The target is an HTH (helix-turn-helix) domain-containing protein from Halococcus thailandensis, and the sequence used may be a single domain of it.

Target sequence: MNDERDEQSGRFKQKYDPEQILEAVREEDGGATASEVADRLDAPRRSIHTRLSQLHEHGRLGKRDVGPSVLWTVADTEER

The site covers the end of a helix, the turn after it and the highly charged C-terminal strand. The binder is a nanobody of 122 residues.

Starting sequence: QVQLQESGGGLVQAGGSLRLSCAVSGSTSNIRATDWYRQAPGKQRELVASLSSSGGALYADSVKGRFTITRDNAKNTVYLQMNSLKPEDTAVYYCHALQRVEGSPFVYSGYWGQGTQVTVSS

In silico complex, binder last:
């Protein structure tokens, strides 16, 4: 639950929740760039890149170079 | 392969604290991360916290600042310290481990514990 807590100060604080980042990556067929995720979440690219890197460290994203771009993909996990 | 056993759940008053434990055993090489998820009635299971094999911690925004994930390597146990508990934290909490499949740099096996109930009363 990281809903809209933009009550009185108008604050949007949940732009970087891990599940929202993962879902944004899933929405980009074939992988997502940091810019695409940032645009989808209306969030700063640098903050998104930090979160993508963190999720990769935790095994939740794959990362590969495709030409000049870095593409992030949701990791292939077989649940047991 | 990997076996996970949670403990430490229970009933606690709002504002209180609880520490969950996840004992990790079996074939534990190549574990990339050990995580806590939770599932409240009628909701999807959601990631709460993750601890990478390199020691980095990652938290859902809803628990950041209140929950801390740590590991005791000597005991092969991962902990979730939960402070300032709210009724909204009521859920079954599950331990989860991601193990990299040998020979496959992008494929993981995920393993689940049986879960432990946390109930936070107002």
């Amino acid at each position: 639950m990281n809903d809209e807590r933009d009550e009185q100060s108008g604050r949007f604080k949940q732009k970087y929740d891990p599940e929202q980042i993962l879902e944004a990556v899933r929405e980009e067929d074939g992988g997502a760039t940091a810019s695409e995720v940032a645009d989808r979440l209306d969030a700063p690219r640098r903050s998104i890149h930090t979160r993508l890197s963190q999720l990769h460290e935790h095994g939740r994203l794959g990362k590969r170079d495709v030409g000049p771009s870095v593409l992030w993909t949701v990791a292939d996990t077989e649940e047991r | 392969q990997v076996q996970l056993q949670e403990s430490g759940g229970g009933l606690v008053q709002a504002g209180g604290s609880l520490r969950l434990s996840c004992a990790v055993s079996g074939s534990t090489s190549n574990i990339r991360a050990t995580d806590w998820y939770r599932q409240a009635p009628g909701k999807q299971r959601e990631l709460v916290a993750s601890l990478s094999s390199s020691g980095g911690a990652l938290y859902a925004d809803s628990v950041k600042g209140r929950f801390t994930i740590t590991r005791d390597n000597a005991k092969n146990t991962v902990y979730l310290q939960m402070n300032s508990l709210k009724p909204e934290d009521t859920a079954v909490y599950y331990c989860h481990a991601l193990q990299r499949v040998e020979g496959s740099p992008f494929v993981y096996s995920g393993y689940w514990g049986q879960g432990t109930q946390v109930t936070v009363s107002s």

Nothing here rests on measurement; all structures and effects are predicted. Numbering runs sequentially along each chain rather than by an antibody scheme, and residues belong to the binder unless marked as the target's.

At the start, the CDR1 and CDR2 loops gather around target Glu57 and His58, while CDR3 pairs with the target's terminal strand, backbone to backbone. Each design applies substitutions chosen by a script to the best sequence so far, called the incumbent.

The first design makes Leu51Ile and Ser52Thr in CDR2. Leu51 only grazes target His58, whereas Ser52 hydrogen-bonds to target Glu57 and lies against both residues. The pair likely disfavors complex formation and is dropped. Thr52 still meets target His58, but positions 52 and 54 both lose their hydrogen bonds to target Glu57. The extra methyl group may crowd this spot, although Ile51 could contribute.

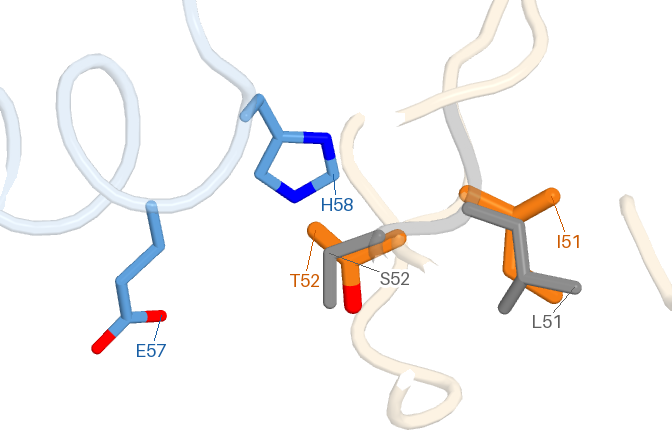
Ser52Thr and Leu51Ile beside target Glu57 and His58, with old side chains gray, new ones orange and target residues blue. Dashes in these pictures mark polar contacts in a single prediction; the description keeps to bonds found in a majority of the models.

Ser54Leu replaces a CDR2 serine that hydrogen-bonds to target Glu57. The predicted result is a gain in binding, and this design becomes the incumbent. Leu54 rests against the same glutamate. An exposed hydrogen bond competes with water and is often worth little, so covering the glutamate's methylene groups may be more useful.

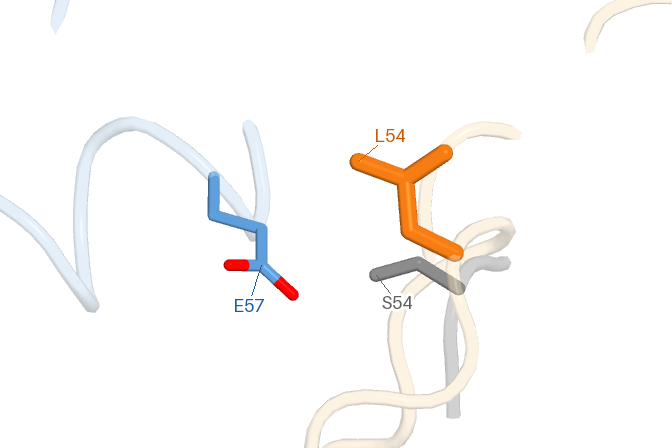
Ser54Leu beside target Glu57.

Next come Arg32Met, Ser52Asn and Gly110Pro. Arg32 in CDR1 hydrogen-bonds to the backbone of target His56 and Glu57, Ser52 bonds to target Glu57, and Gly110 in CDR3 pairs with the backbone of target Glu78 and Arg80. The combination greatly weakens predicted binding and is discarded. No reliable bound arrangement emerges. Proline lacks the amide hydrogen used in strand pairing and methionine cannot donate arginine's hydrogen bonds, so several causes are plausible.

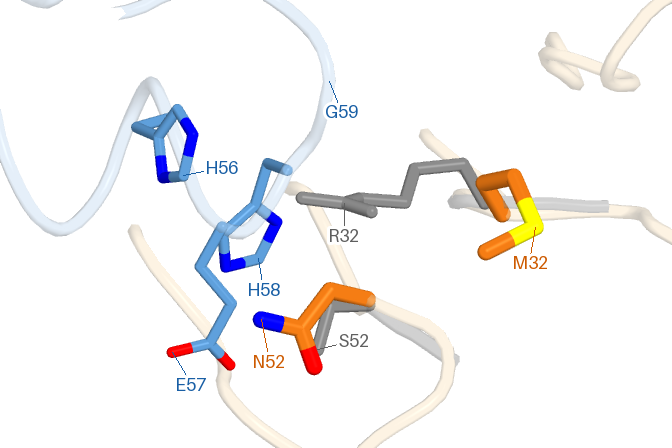
Arg32Met and Ser52Asn overlaid on the incumbent's pose, near target His56 through Gly59.

Another design joins Leu51Gln, Ser52Lys and Tyr108Thr. Leu51 and Ser52 adjoin target His58, while Tyr108 in CDR3 touches target Gly59, Ala75 and Thr77 and pairs with the backbone of target Asp76 and Glu78. Modelled recognition is far poorer than in the incumbent, which stays. The binder cannot be placed with confidence. Lysine may be too long for position 52, but its effect is not isolated.

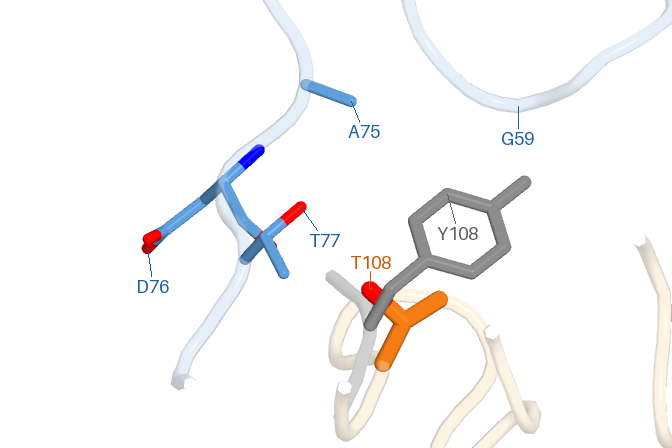
Tyr108Thr overlaid on the incumbent's pose, near target Gly59, Ala75, Asp76 and Thr77.

Leu98Ile, Val107Thr and Gly110Lys all fall in CDR3. Leu98 contacts target Gly59, Arg60 and Thr77, Val107 brushes target Asp76, and Gly110 pairs with the target strand. Computed engagement is sharply reduced, so none is kept. Without a dependable model of the complex, we can only suspect that lysine overfills position 110 or that isoleucine fits the target's turn poorly.

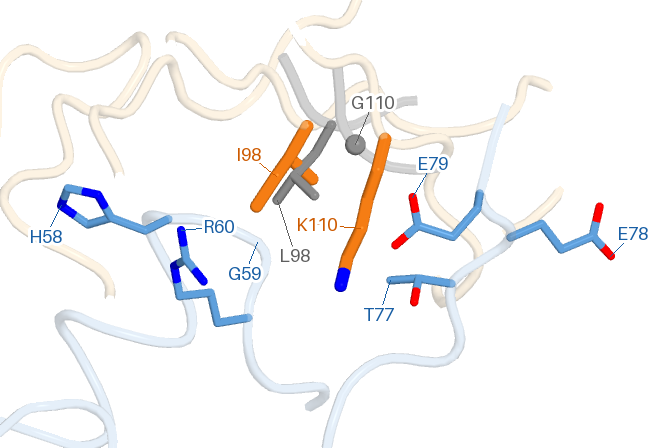
Gly110Lys and Leu98Ile with target His58 through Arg60 and Thr77 through Glu79.

Val107Thr returns with Gly110Ala, again altering the light contact with target Asp76 and the residue paired with target Glu78 and Arg80. Calculations indicate that this favors complex formation, and both substitutions are carried forward. Ala110 keeps the backbone bonds and adds packing against target Glu79, while Thr107 remains peripheral. His96 loses its hydrogen bond to target Glu79, Trp112 its packing there, and Leu98 its contact with target Thr77. The new methyl may fill a small gap, or threonine may suit an exposed strand position; neither can be credited alone.

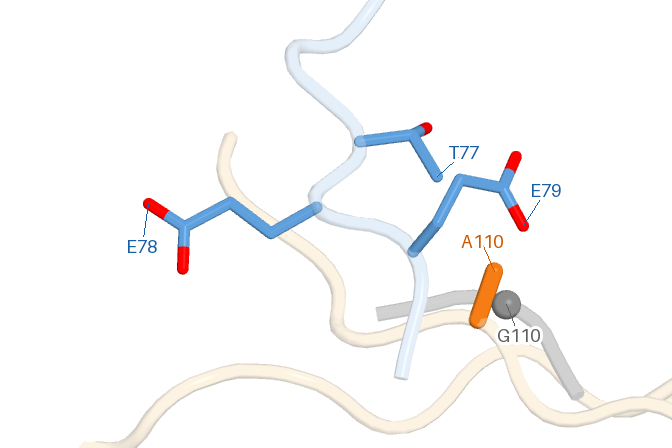
Gly110Ala beside target Thr77, Glu78 and Glu79.

Consider now Asp35Glu, Ser52Tyr and Ala110Asp. In the incumbent, Asp35 of CDR1 forms a salt bridge with target Arg60, Ser52 bonds to target Glu57, and Ala110 lies against target Glu79. The set likely disfavors complex formation strongly and is rejected. Its bound geometry is uncertain. Tyrosine may be too bulky, and Asp110 would bring negative charge to an already acidic stretch of the target.

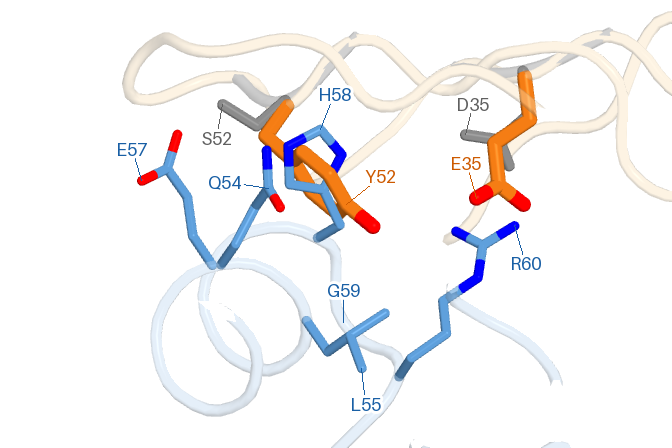
Ser52Tyr and Asp35Glu overlaid on the incumbent's pose, near target Glu57, His58 and Arg60.

The next design carries Tyr59Gln, Tyr108His and Ser109Trp. Tyr59 in CDR2 scarcely reaches target Pro18, Tyr108 covers target Gly59 and Ala75, and Ser109 hydrogen-bonds to target Arg80. For predicted binding, the result is a loss, and the incumbent stands. Gln59 stays marginal, and His108 keeps the strand pairing but leaves target Ala75. Trp109 trades the hydrogen bond for packing against target Glu78 and Arg80. Elsewhere, Gln1 gains a bond to target Arg80 and Arg32 loses one to target Glu57. Several small losses may add up.

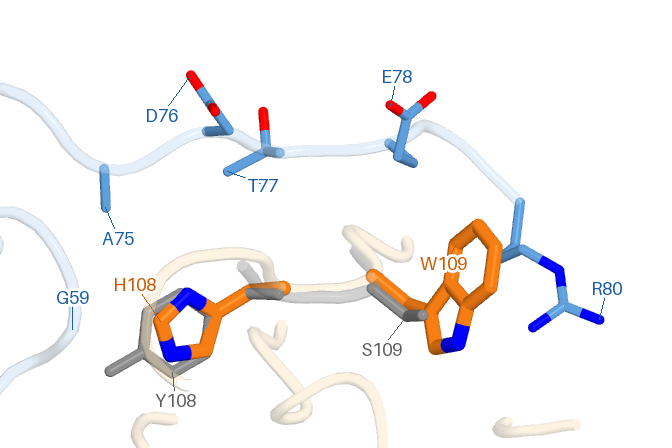
Tyr108His and Ser109Trp with target Gly59, Ala75, Glu78 and Arg80.

Asp35Gln, Ser52Asn and Tyr108Ile change, respectively, the partners of target Arg60, of target Glu57 and His58, and of target Gly59 and Ala75. Together they are expected to weaken binding severely, and they are set aside. There are no trustworthy new contacts to inspect. Enlarging residue 35 or 52 may disturb the fit around the end of the target helix.

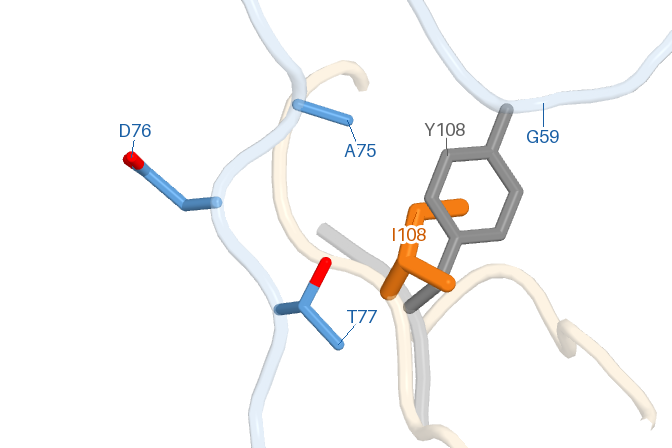
Tyr108Ile beside target Gly59, Ala75, Asp76 and Thr77.

Arg32Leu and Leu98Tyr replace the arginine bonded to the backbone of target His56 and Glu57 and the leucine resting on target Gly59 and Arg60. Predicted recognition is much poorer than in the incumbent, which is retained. The model settles on no convincing complex. A helix's C-terminal end exposes carbonyl groups that suit arginine and that a leucine side chain cannot satisfy; tyrosine may also crowd the turn.

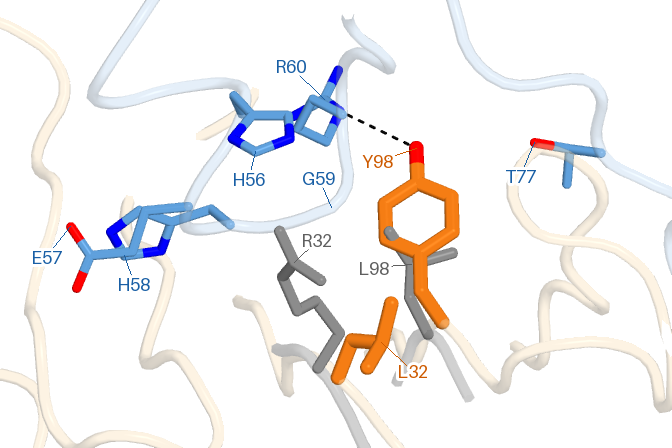
Leu98Tyr and Arg32Leu with target His56 through Arg60 and Thr77.

Asp35Trp, Leu58Asn and Ser109Asp follow. Asp35 pairs with target Arg60, Leu58 in CDR2 nestles among target Pro18, Gln54, Leu55 and His58, and Ser109 bonds to target Arg80. Modelled engagement falls far below the incumbent's, so the design is dropped. Its placement is unresolved, but a polar residue on a largely nonpolar patch and a large ring at position 35 are both plausible liabilities.

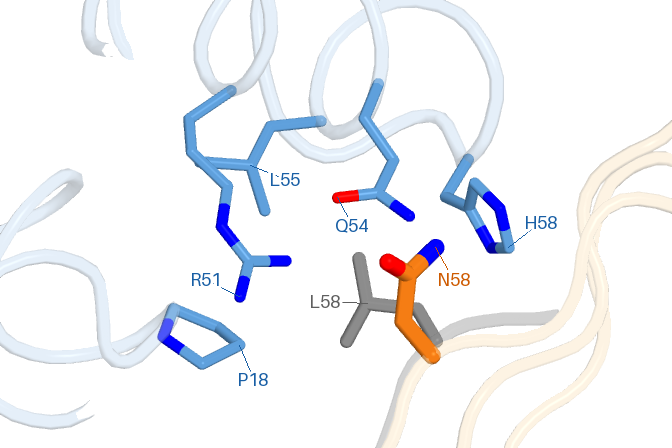
Leu58Asn overlaid on the incumbent's pose, near target Pro18, Gln54, Leu55 and His58.

We turn to Gly56Ser, Phe106Asn and Ser109Asn. The backbone of Gly56 in CDR2 bonds to target His58. In CDR3, Phe106 touches target Gly62 and Lys63 and pairs with target Asp76, while Ser109 bonds to target Arg80. By calculation the trio favors complex formation, making this the new incumbent. The backbone bonds survive, Asn106 no longer reaches target Lys63, and Asn109 touches target Arg80 without a hydrogen bond. These contacts do not explain the gain.

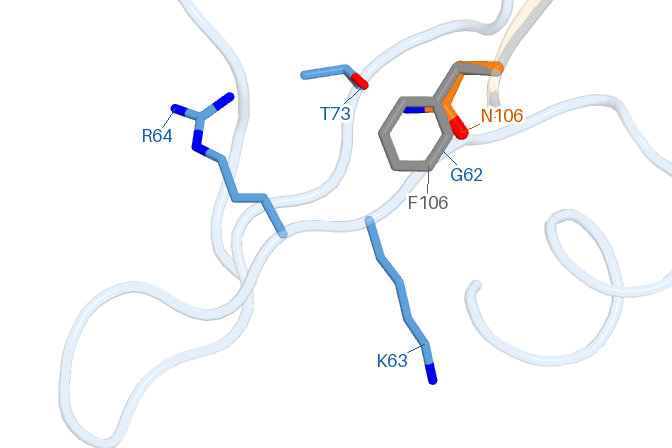
Phe106Asn beside target Gly62, Lys63, Arg64 and Thr73.

Tyr108Val, on its own, replaces the ring lying over target Gly59 and Ala75. It likely leaves complex formation about the same and is not adopted. Val108 keeps the strand pairing and contacts target Ala75 and Thr77, with some reshuffling of contacts around the target helix. The backbone appears to matter more here than the aromatic ring.

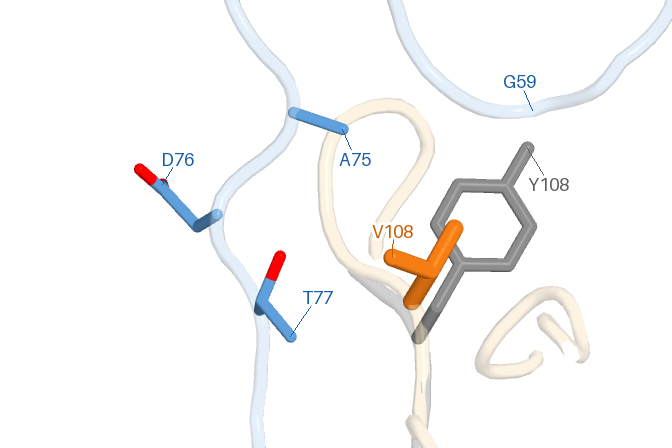
Tyr108Val beside target Gly59, Ala75, Asp76 and Thr77.

Tyr111Phe removes the hydroxyl from a CDR3 ring that leans on target Arg80. The predicted result is approximate parity with the incumbent, so tyrosine stays. Phe111 makes the same contact, suggesting that the hydroxyl adds little.

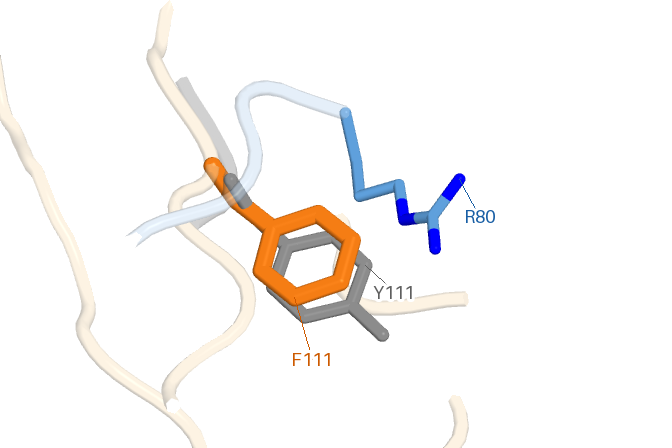
Tyr111Phe beside target Arg80.

Ser52Asn now appears alone, replacing the serine that bonds to target Glu57 and sits against target His58. It greatly weakens computed binding and is rejected. Asn52 still touches target His58 but now bonds to the backbone of target Glu57, and neither it nor Leu54 packs against that glutamate. The site probably has room only for a very small side chain. This fits every earlier substitution at position 52 and could account for much of those losses.

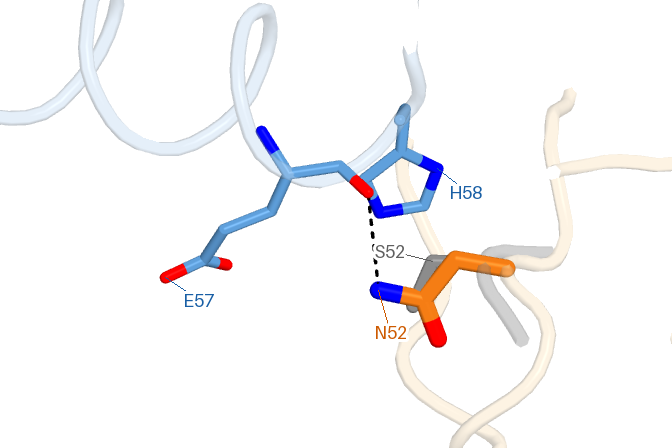
Ser52Asn beside target Glu57 and His58.

Ser56Glu and Asn106Tyr alter one residue whose backbone bonds to target His58 and another that touches target Gly62 and pairs with target Asp76. Predicted recognition is poorer than in the incumbent, and neither is kept. Yet Glu56 adds hydrogen bonds to target Gln54 and His58, and Tyr106 adds one to the backbone of target Lys63. Glu56 also lies near target Glu57, so charge repulsion may outweigh the added bonds.

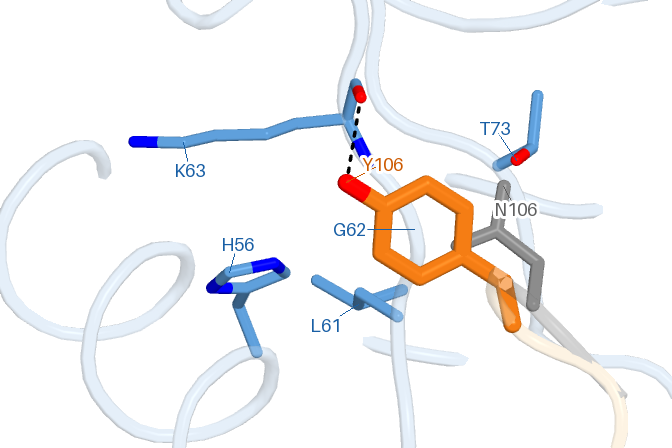
Asn106Tyr with target His56, Leu61, Gly62, Lys63 and Thr73.

Asp35Ser and Ala110Gly shorten the side chains that form the salt bridge with target Arg60 and touch target Glu79. Calculations indicate that the pair is roughly neutral, leaving the incumbent in place. Ser35 has no stable contact, and Gly110 keeps only the backbone bonds. His96 regains its bond to target Glu79, while Leu98 exchanges target Arg60 for target Thr77. The salt bridge and methyl group seem dispensable together, perhaps because the restored contacts compensate.

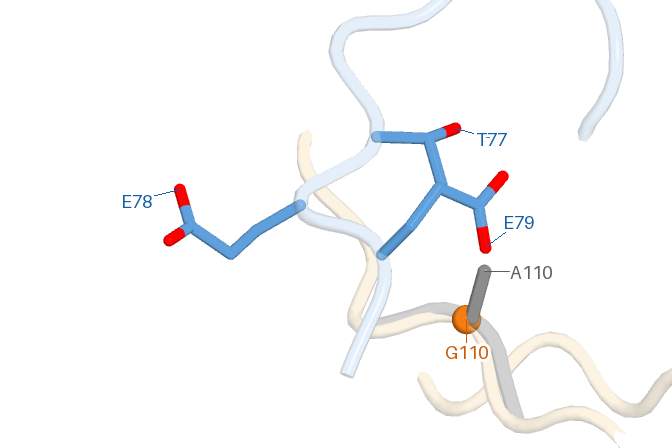
Ala110Gly beside target Thr77, Glu78 and Glu79.

The best design overall carries Ser54Leu, Gly56Ser, Phe106Asn, Val107Thr, Ser109Asn and Gly110Ala. It is predicted to bind far better than the starting nanobody, although confidence in its modelled interface is moderate.

Final sequence: QVQLQESGGGLVQAGGSLRLSCAVSGSTSNIRATDWYRQAPGKQRELVASLSSLGSALYADSVKGRFTITRDNAKNTVYLQMNSLKPEDTAVYYCHALQRVEGSPNTYNAYWGQGTQVTVSS

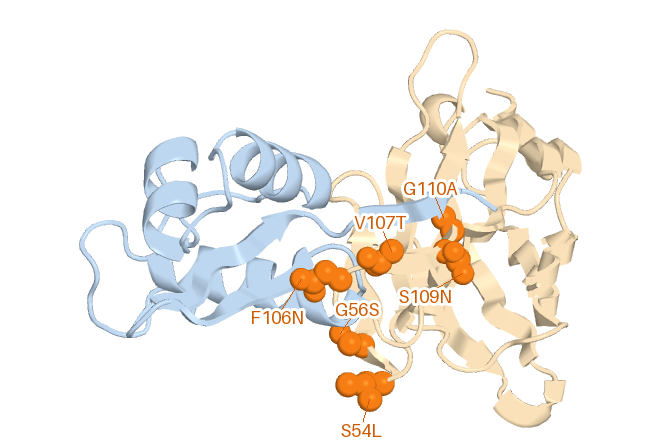
The final complex, with the target pale blue, the binder pale orange and side chains that differ from the start as orange spheres.

The predictions favor a binder that holds both the end of the target helix and the terminal strand. At the helix, the clearest preference is for a small serine at position 52, with a nonpolar leucine at 54 covering target Glu57. Arg32 supplies hydrogen bonds there, and Leu58 and Leu98 supply nonpolar packing. All three seem worth keeping, though they were changed only in combination.

Along the strand, the predictions favor intact backbone pairing through positions 106, 108 and 110, with alanine or glycine at 110. Position 108 accepts tyrosine or valine, and 111 accepts tyrosine or phenylalanine. Modest, uncharged polar residues at 56, 106, 107 and 109 accompany the gains without being individually tested. The main thing to avoid is a larger residue at 52. With less certainty, the predictions also argue against enlarging position 35, putting proline or a charged residue at 110, and adding negative charge near target Glu57.